The target is Cupin, from Turicibacter.

Target sequence: MQNQTQVVNLNFLNDRKEIVTSNEKYKCVYFNFEVGDGLAKHRHEGYATVLVLKGAVKMTFETENLPLAPENIFELSENMMLSFDARVVHDLVAQAPSQVLVTISERLS

Starting antibody Fv: VH: QVQLVQSGAEVKKPGASVKVSCKASGYNFSGNYAHWVRQAPGQGLEWMGRINSYYNLIKYAPRLQDRVTMTRDTSTSTVYMELSSLRSEDTAVYYCARNAPDQAMAYWGQGTTVTVSS VL: DVVMTQSPLSLPVTLGQPASISCKSSQSLDDPGLGGDLHWFQQRPGQSPRRLIYKASKRSSGVPDRFSGSGSGTDFTLKISRVEAEDVGVYYCMQDGLETSTFGQGTRLEIK

Here is the predicted structure of the unmutated complex.
Amino acid sequence: MQNQTQVVNLNFLNDRKEIVTSNEKYKCVYFNFEVGDGLAKHRHEGYATVLVLKGAVKMTFETENLPLAPENIFELSENMMLSFDARVVHDLVAQAPSQVLVTISERLS
Amino acid sequence: QVQLVQSGAEVKKPGASVKVSCKASGYNFSGNYAHWVRQAPGQGLEWMGRINSYYNLIKYAPRLQDRVTMTRDTSTSTVYMELSSLRSEDTAVYYCARNAPDQAMAYWGQGTTVTVSS
Amino acid sequence: DVVMTQSPLSLPVTLGQPASISCKSSQSLDDPGLGGDLHWFQQRPGQSPRRLIYKASKRSSGVPDRFSGSGSGTDFTLKISRVEAEDVGVYYCMQDGLETSTFGQGTRLEIK
């Protein structure tokens, strides 16, 4: 198929992780997390969003100029989305069984 | 009881193709990956690729991507792996393995021996 | 491609003694481009592989508690606290990434 147009019903993706779409501008990854599962502390170039479709997650950000303060901790529940600069060190921990959509955009030149 | 039953042993000549099937019963695997893994005699395991059982979402091992095709038939709960342009080094036992939710490769088939000889 | 390197490749062990198998990844499994999970498999002689440990440290159902997994990033370890006769076989680590998966070369465990 020459065109990239595709419909994916996320409810039928039951493995822990799946690349839903990826191209030269962005990558969209769907996760199914059990309680305490998540994404380990890391950073990368670009910008990202985390959308919680079901469940709840906690994201923690580490900055050079701030101690681990409450304003660097974000709790997301169903239908919440956080957008952030992925170059800041961050992690994500599921607080309940969760379905999460992560979009990552590389730096546009 | 969950079972993955693979098709029987095959003997092929170089240059031919082989298609191995893997039928699941006892569980609805729609939405979970099926993997294919092979093992040459006396050698380790080699991941060949995976296919989502509901969508045609497929990833192949780069070494094999030009020769391997994975398909599925959801009505019979069966996945297939076809390897073309067979060589003697493709002689191996071919396994299917299926994910369960949050459990990669939880179930394994019995293996299918493919022998490539002239 | 991500390379998974196991050591040792051959592991003779006295019955009842501990065993430890190392698995190293050429790329951090926490790298978002890879997004890898680490699993351990056991293959007894003449049998299909079975999963022992998933997501680095979670024991599969029916696997004895003498098996444990640990590690993160690039370095992972499978431990058997007291080796039993039924533990003879080949042990494989596997990285299970967003794009592809890769097995290590295997470690053959034998009773000496």

All structures here are predicted, and every outcome reflects a computed score for the modelled interface rather than a measurement.

Round 1 puts arginine in place of VH Asp102, in CDR-H3 (numbering runs sequentially along each chain), and the variant is predicted to bind better. The aspartate rests against the target's Glu34 and near its Asp37, bringing like charges together. Arginine lies against target Asn32 and Glu34 and makes a backbone-to-backbone hydrogen bond with target Asn14. Trading a negative charge for a positive one beside an acidic patch is the likely source of the gain. This variant becomes the parent, the design on which further substitutions are made.

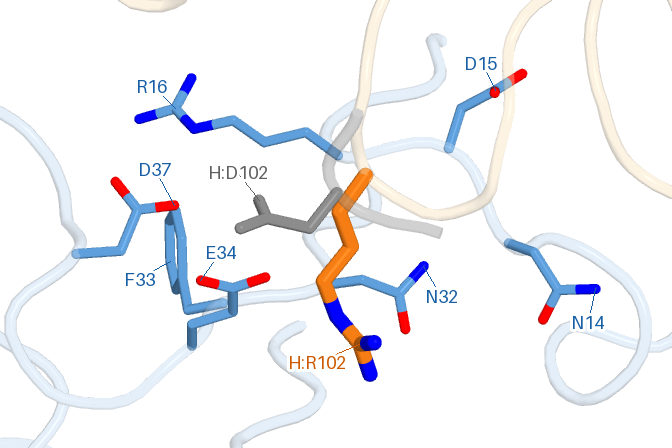
Arginine (new side chain, orange) in place of VH Asp102 (old side chain, gray), with target residues including Asn14, Asn32, Glu34 and Asp37 in blue. Each close-up shows one of several predicted models, with close polar atoms joined by dashes; the description keeps to bonds found in a majority of the models.

Round 2 tries histidine in place of VH Asn52, in CDR-H2, and computed binding holds about level. The asparagine only grazes the target's Leu13 and Glu18, while the histidine ring settles against that leucine. The closer fit brings no clear advantage here, so the parent stays.

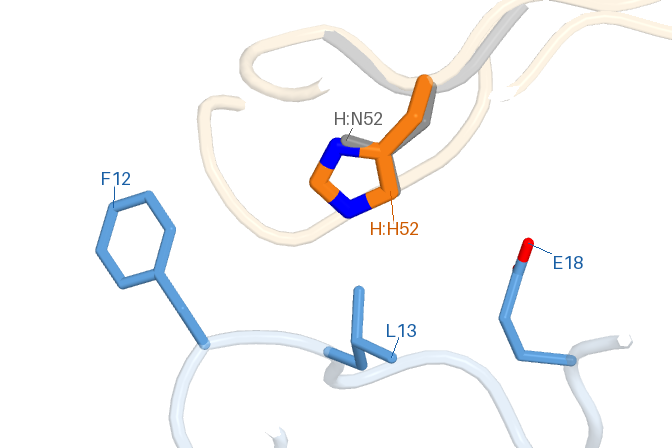
Histidine in place of VH Asn52, beside target Phe12, Leu13 and Glu18.

Round 3 makes two substitutions in CDR-L3, glutamine in place of VL Asp96 and tryptophan in place of VL Leu98. The pair is expected to reduce affinity sharply. In the parent, VL Asp96 has a backbone hydrogen bond to target Lys17, and VL Leu98 sits against target Lys17 and Ile19. The variant cannot be placed on the target with confidence, leaving no new contacts to interpret. Lost charge or added bulk could be responsible, and both substitutions are dropped.

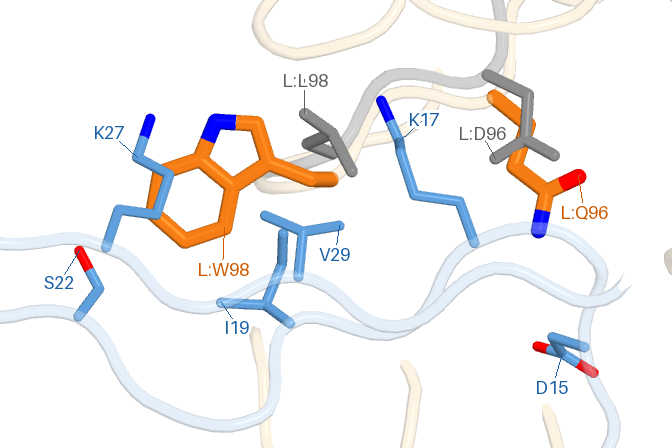
Glutamine in place of VL Asp96 and tryptophan in place of VL Leu98, with target residues including Lys17, Ile19 and Val29.

In round 4, serine goes in place of VH Tyr33, in CDR-H1, and computed binding goes up. The tyrosine leans on the target's Glu18 and hydrogen-bonds to it. Serine keeps this position's backbone hydrogen bond to target Asp15 and adds another through its hydroxyl. Target Glu18 finds new partners, forming a salt bridge with VH Arg50 and a hydrogen bond with VH Asn52, although CDR-L1 loses touch with target Ala40 and His42. A short polar side chain seems to fit this acidic spot better than a large ring does. The serine is carried forward.

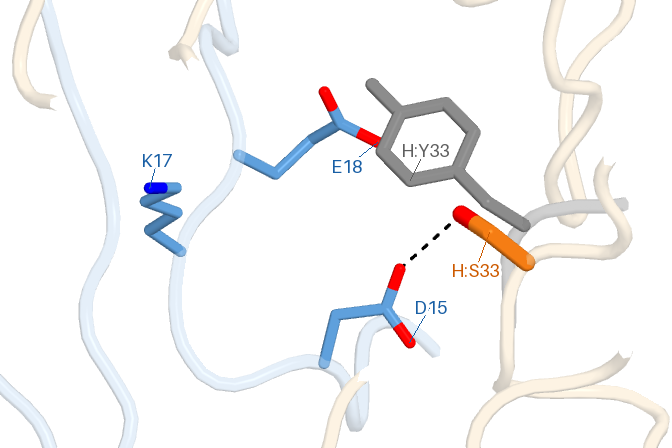
Serine in place of VH Tyr33, near target Asp15, Lys17 and Glu18.

With leucine in place of VL Glu99, in CDR-L3, round 5 is roughly equal to the parent by the score. Either side chain rests on the target's Ile19, and VH Arg102 picks up a contact with target Phe33. Leucine might seem the more natural neighbour for an isoleucine, but the carbon stem of glutamate may already serve well enough. The glutamate remains.

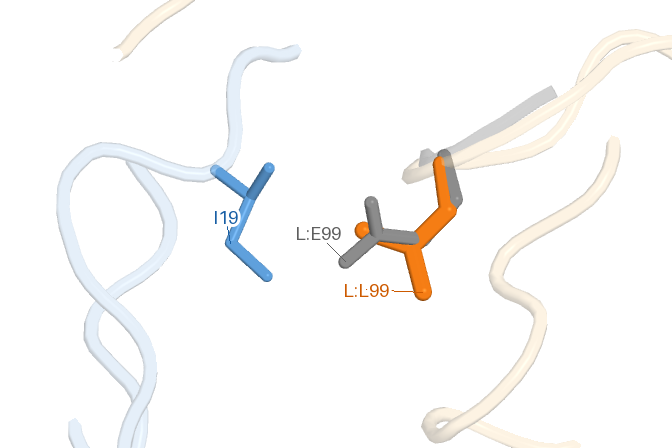
Leucine in place of VL Glu99, next to target Ile19.

Round 6 combines histidine in place of VH Asn52 with isoleucine in place of VH Tyr54, both in CDR-H2. The result is superior by the score and becomes the parent. Position 52 gives up its hydrogen bond to target Glu18 for one to the backbone of target Phe12, and lies against target Leu13. The tyrosine had been touching target Val8, Phe12 and Leu13 and bonding to the backbone of target Asn9; isoleucine keeps only the Phe12 contact.

Elsewhere, CDR-L1 recovers contacts with target Ala40, His42 and Arg16, while the VH Arg50 salt bridge breaks and VL Leu98 leaves target Val29. Histidine alone made little difference in round 2, but that parent still had VH Tyr33, so the credit cannot be given to either substitution separately.

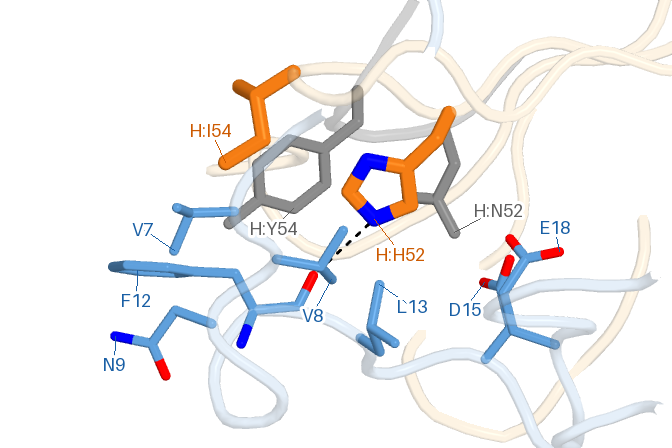
Histidine in place of VH Asn52 and isoleucine in place of VH Tyr54, with target residues including Val8, Asn9, Phe12, Leu13 and Glu18.

Round 7 puts tryptophan in place of VL Glu99, which is expected to leave affinity much as it is. The large ring keeps the contact with target Ile19 and reaches target Met1 and Ser22 as well. Chain ends are often mobile, so touching the target's first residue may be worth little. The parent is unchanged.

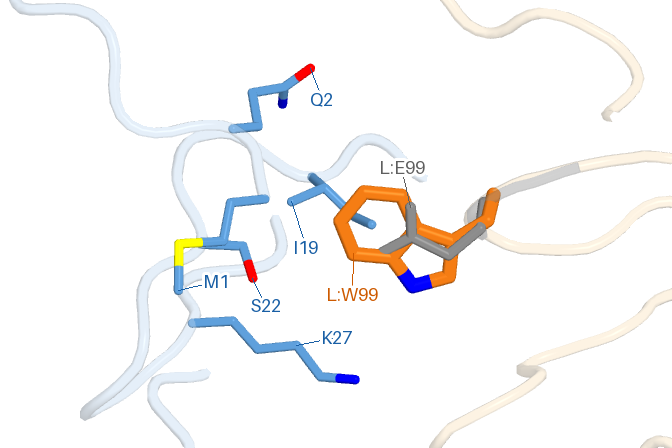
Tryptophan in place of VL Glu99, with target residues including Met1, Ile19 and Ser22.

Histidine in place of VL Gly35, in CDR-L1, gives a round 8 variant that is predicted to bind about as well as the parent. The backbone hydrogen bond to target Lys17 survives, the new side chain meets target Leu39 and His42, and VL Leu98 regains target Val29. There is evidently room for a ring, but the contacts do not explain why filling it earns nothing. The glycine is kept.

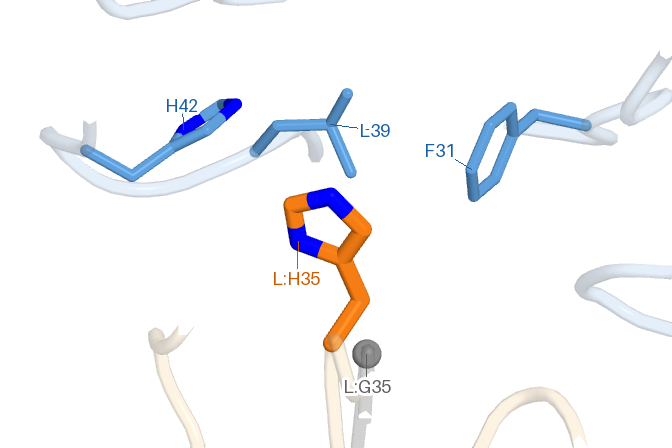
Histidine in place of VL Gly35, near target Phe31, Leu39 and His42.

In round 9, with leucine in place of VH Asn32 in CDR-H1, computed binding hardly moves. The asparagine's hydrogen bond to target Asp15 goes, and VH Asn99 no longer presses against that aspartate. In exchange, leucine rests on target Asn14, which also gains a backbone hydrogen bond from VH Ser30. The gains and losses may simply cancel, and the substitution is set aside.

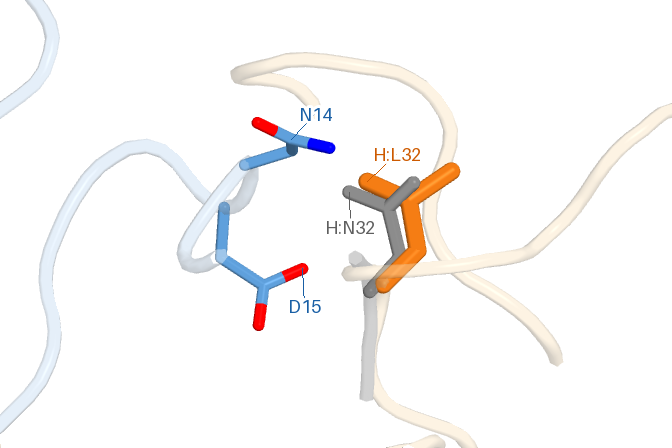
Leucine in place of VH Asn32, beside target Asn14 and Asp15.

Round 10 pairs alanine in place of VH Tyr55, in CDR-H2, with arginine in place of VL Pro32, in CDR-L1. This variant is predicted to bind worse. The tyrosine covers the target's Val8, Asn9, Phe12 and Leu13 and hydrogen-bonds to the Asn9 backbone, whereas alanine just brushes Leu13. The proline lies against target His42 and His44; arginine still touches the second and makes a backbone hydrogen bond to the first.

Neighbouring VH residues gain some contacts, while VL loses some with target Arg16, Lys17 and Ile19. Stripping an aromatic ring from a largely hydrophobic patch is a plausible cause of the decline, but losing a proline that stiffens its loop could also matter. Neither substitution is kept.

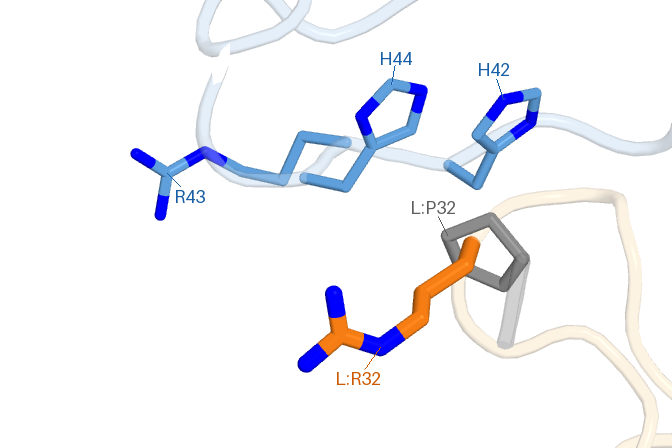
Arginine in place of VL Pro32, with target His42, Arg43 and His44.

Round 11 tries leucine in place of VH Pro101, in CDR-H3, and comes out about even by the score. Proline scarcely reaches the target's Asn14. Leucine makes fuller contact with it, as does VH Asn32 in this variant, but a hydrophobic side chain probably has little to gain against a polar amide. The proline stays.

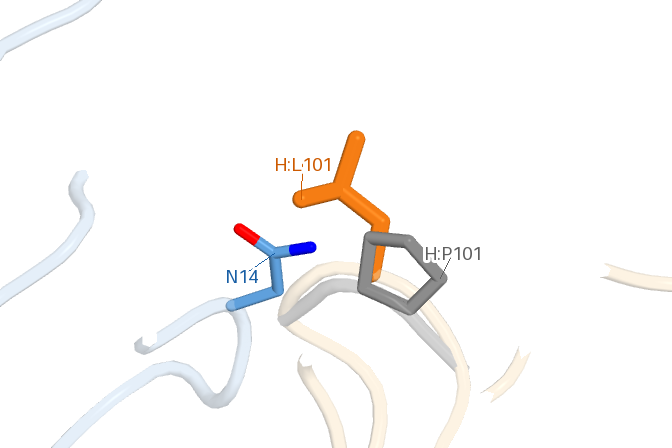
Leucine in place of VH Pro101, next to target Asn14.

Round 12 puts tyrosine in place of VH Ser33, and computed binding goes down steeply. The backbone hydrogen bond to target Asp15 persists, but serine's side-chain bond to it is lost. The ring instead presses on target Asp15 and Glu18 and hydrogen-bonds to the latter. As in round 4, the residue that touches more of the target fares worse, perhaps because it crowds two carboxylates that need polar partners or water. The parent keeps its serine.

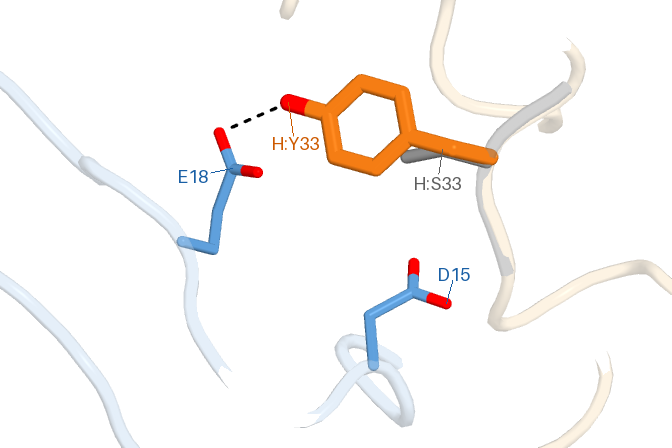
Tyrosine in place of VH Ser33, beside target Asp15 and Glu18.

Alanine in place of VH Ser30, the CDR-H1 substitution of round 13, is expected to have little effect on affinity. Both residues make only glancing contact with the target's Phe12, so the hydroxyl appears to do little at the interface. The parent carries on as it is.

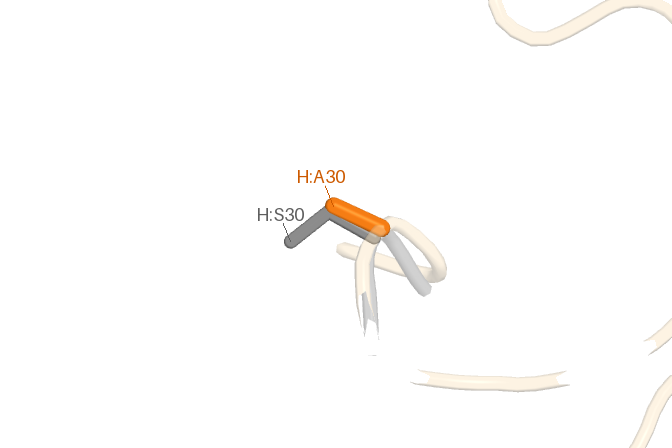
Alanine in place of VH Ser30, with no target residue close enough to be drawn.

Round 14 brings asparagine in place of VH Ser33 and glutamine in place of VH Asn56, the latter in CDR-H2. The variant is predicted to bind much like the parent and is not adopted. Asparagine at 33 preserves the backbone and side-chain hydrogen bonds to target Asp15 and adds one to target Glu18. At 56, either residue makes a backbone hydrogen bond to target Gln6. Serine and asparagine share a compact shape and a side-chain bond to target Asp15, both missing with tyrosine, which suggests that these are what position 33 needs.

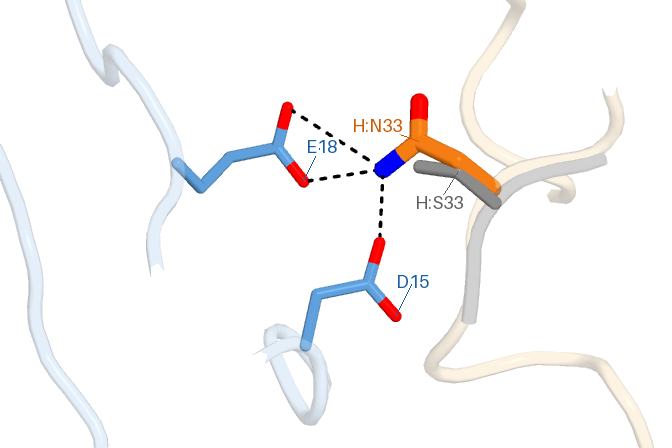
Asparagine in place of VH Ser33, beside target Asp15 and Glu18.

In round 15, leucine in place of VH Ile54 leaves computed binding essentially steady. The two isomers both rest on the target's Phe12, and this hydrophobic contact seems indifferent to where the side chain branches. Isoleucine is retained.

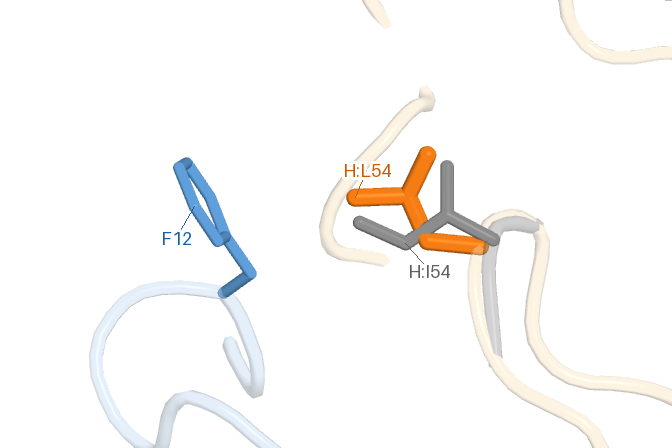
Leucine in place of VH Ile54, next to target Phe12.

Round 16 tests valine in place of VL Asp30, in CDR-L1, and is on a par with the parent by the score. Valine touches target Ala40 just as aspartate does, and VL Leu98 adds a contact with target Val29. The negative charge appears dispensable, but removing it offers no benefit, so the aspartate stays.

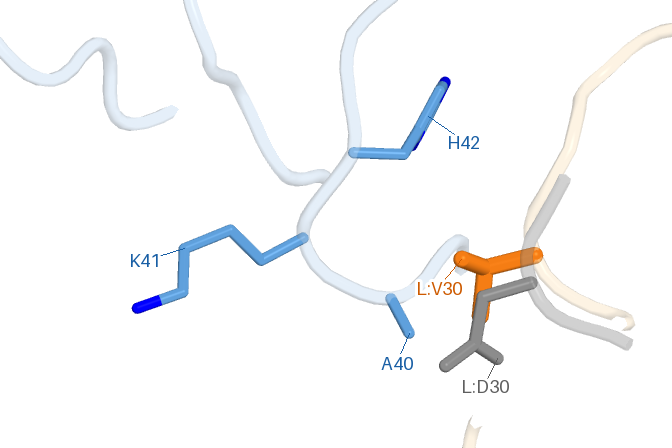
Valine in place of VL Asp30, near target Ala40, Lys41 and His42.

With serine in place of VH Asn32 in round 17, no real change in affinity is expected. The shorter side chain loses the hydrogen bond to target Asp15 and only skims that residue and target Asn14, while VH Ser30 gains a backbone hydrogen bond to the latter. Together with round 9, this suggests that the bond from position 32 is replaceable. The parent stands.

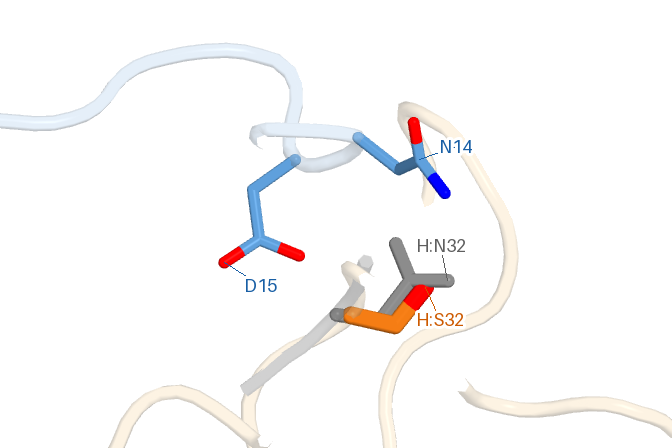
Serine in place of VH Asn32, beside target Asn14 and Asp15.

Round 18 puts tyrosine in place of both VH Ala100, in CDR-H3, and VL Gly33, in CDR-L1. Computed binding stays about where it was. The alanine lightly touches target Asp15, and its replacement finds no stable contact. The glycine is only just within reach of target Lys27, whereas tyrosine there spreads over target Val29, Phe31, His44, Val102 and Ile104. Other contacts shift too: VH Arg50 regains its salt bridge with target Glu18, but VL Pro32 leaves target His44 and VL Gly35 loses its bond to target Lys17. Such losses, or the VH tyrosine, may offset the new hydrophobic contact. Neither substitution is taken up.

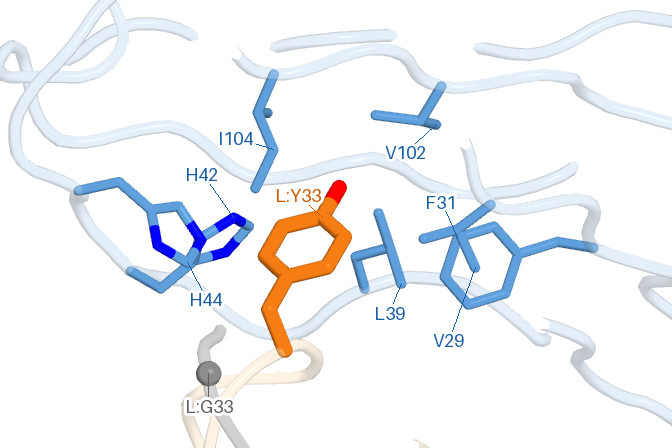
Tyrosine in place of VL Gly33, with target residues including Val29, Phe31, His44, Val102 and Ile104.

The best design overall is the parent from round 6, which is predicted to bind far better than the start. Its substitutions are all in VH: serine in place of Tyr33, histidine in place of Asn52, isoleucine in place of Tyr54 and arginine in place of Asp102.

Its sequence: VH: QVQLVQSGAEVKKPGASVKVSCKASGYNFSGNSAHWVRQAPGQGLEWMGRIHSIYNLIKYAPRLQDRVTMTRDTSTSTVYMELSSLRSEDTAVYYCARNAPRQAMAYWGQGTTVTVSS VL: DVVMTQSPLSLPVTLGQPASISCKSSQSLDDPGLGGDLHWFQQRPGQSPRRLIYKASKRSSGVPDRFSGSGSGTDFTLKISRVEAEDVGVYYCMQDGLETSTFGQGTRLEIK

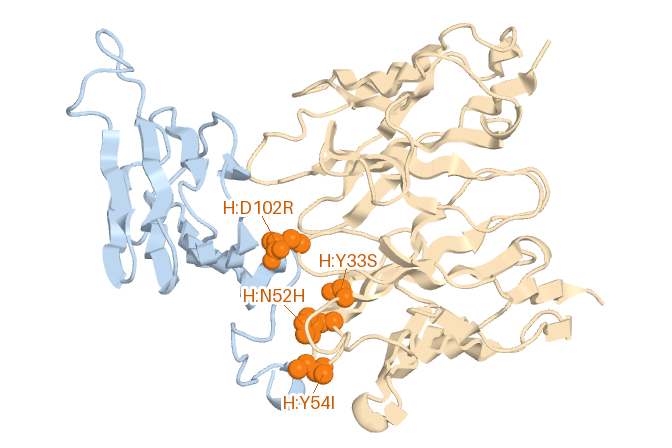
The whole final complex, with the target in pale blue, the binder in pale orange and the side chains that differ from the start as orange spheres.

The predictions favor a binder that matches the target's charges and hydrogen bonds closely. At VH 33, that means a compact polar side chain, serine or apparently asparagine, that bonds to target Asp15 alongside VH Asn99. At VH 102, it means arginine, which in the final model forms a salt bridge with target Glu34. Over the target's hydrophobic Val8, Phe12 and Leu13, the favored arrangement is VH His52 together with isoleucine or leucine at VH 54, with VH Tyr55 left in place. In the best design, VL Asp37 pairs with target Arg16 and Lys17, though it is never varied, while VL Asp96 and Leu98 hold the stretch around target Lys17 and Ile19.

The predictions argue against tyrosine at VH 33 and aspartate at VH 102. They also disfavor two pairs whose members are not tested separately: glutamine at VL 96 with tryptophan at VL 98, and alanine at VH 55 with arginine at VL 32. VH 30, 32 and 101 and VL 30, 35 and 99 tolerate the substitutions tried, but simply touching more of the target from these positions does not raise computed binding.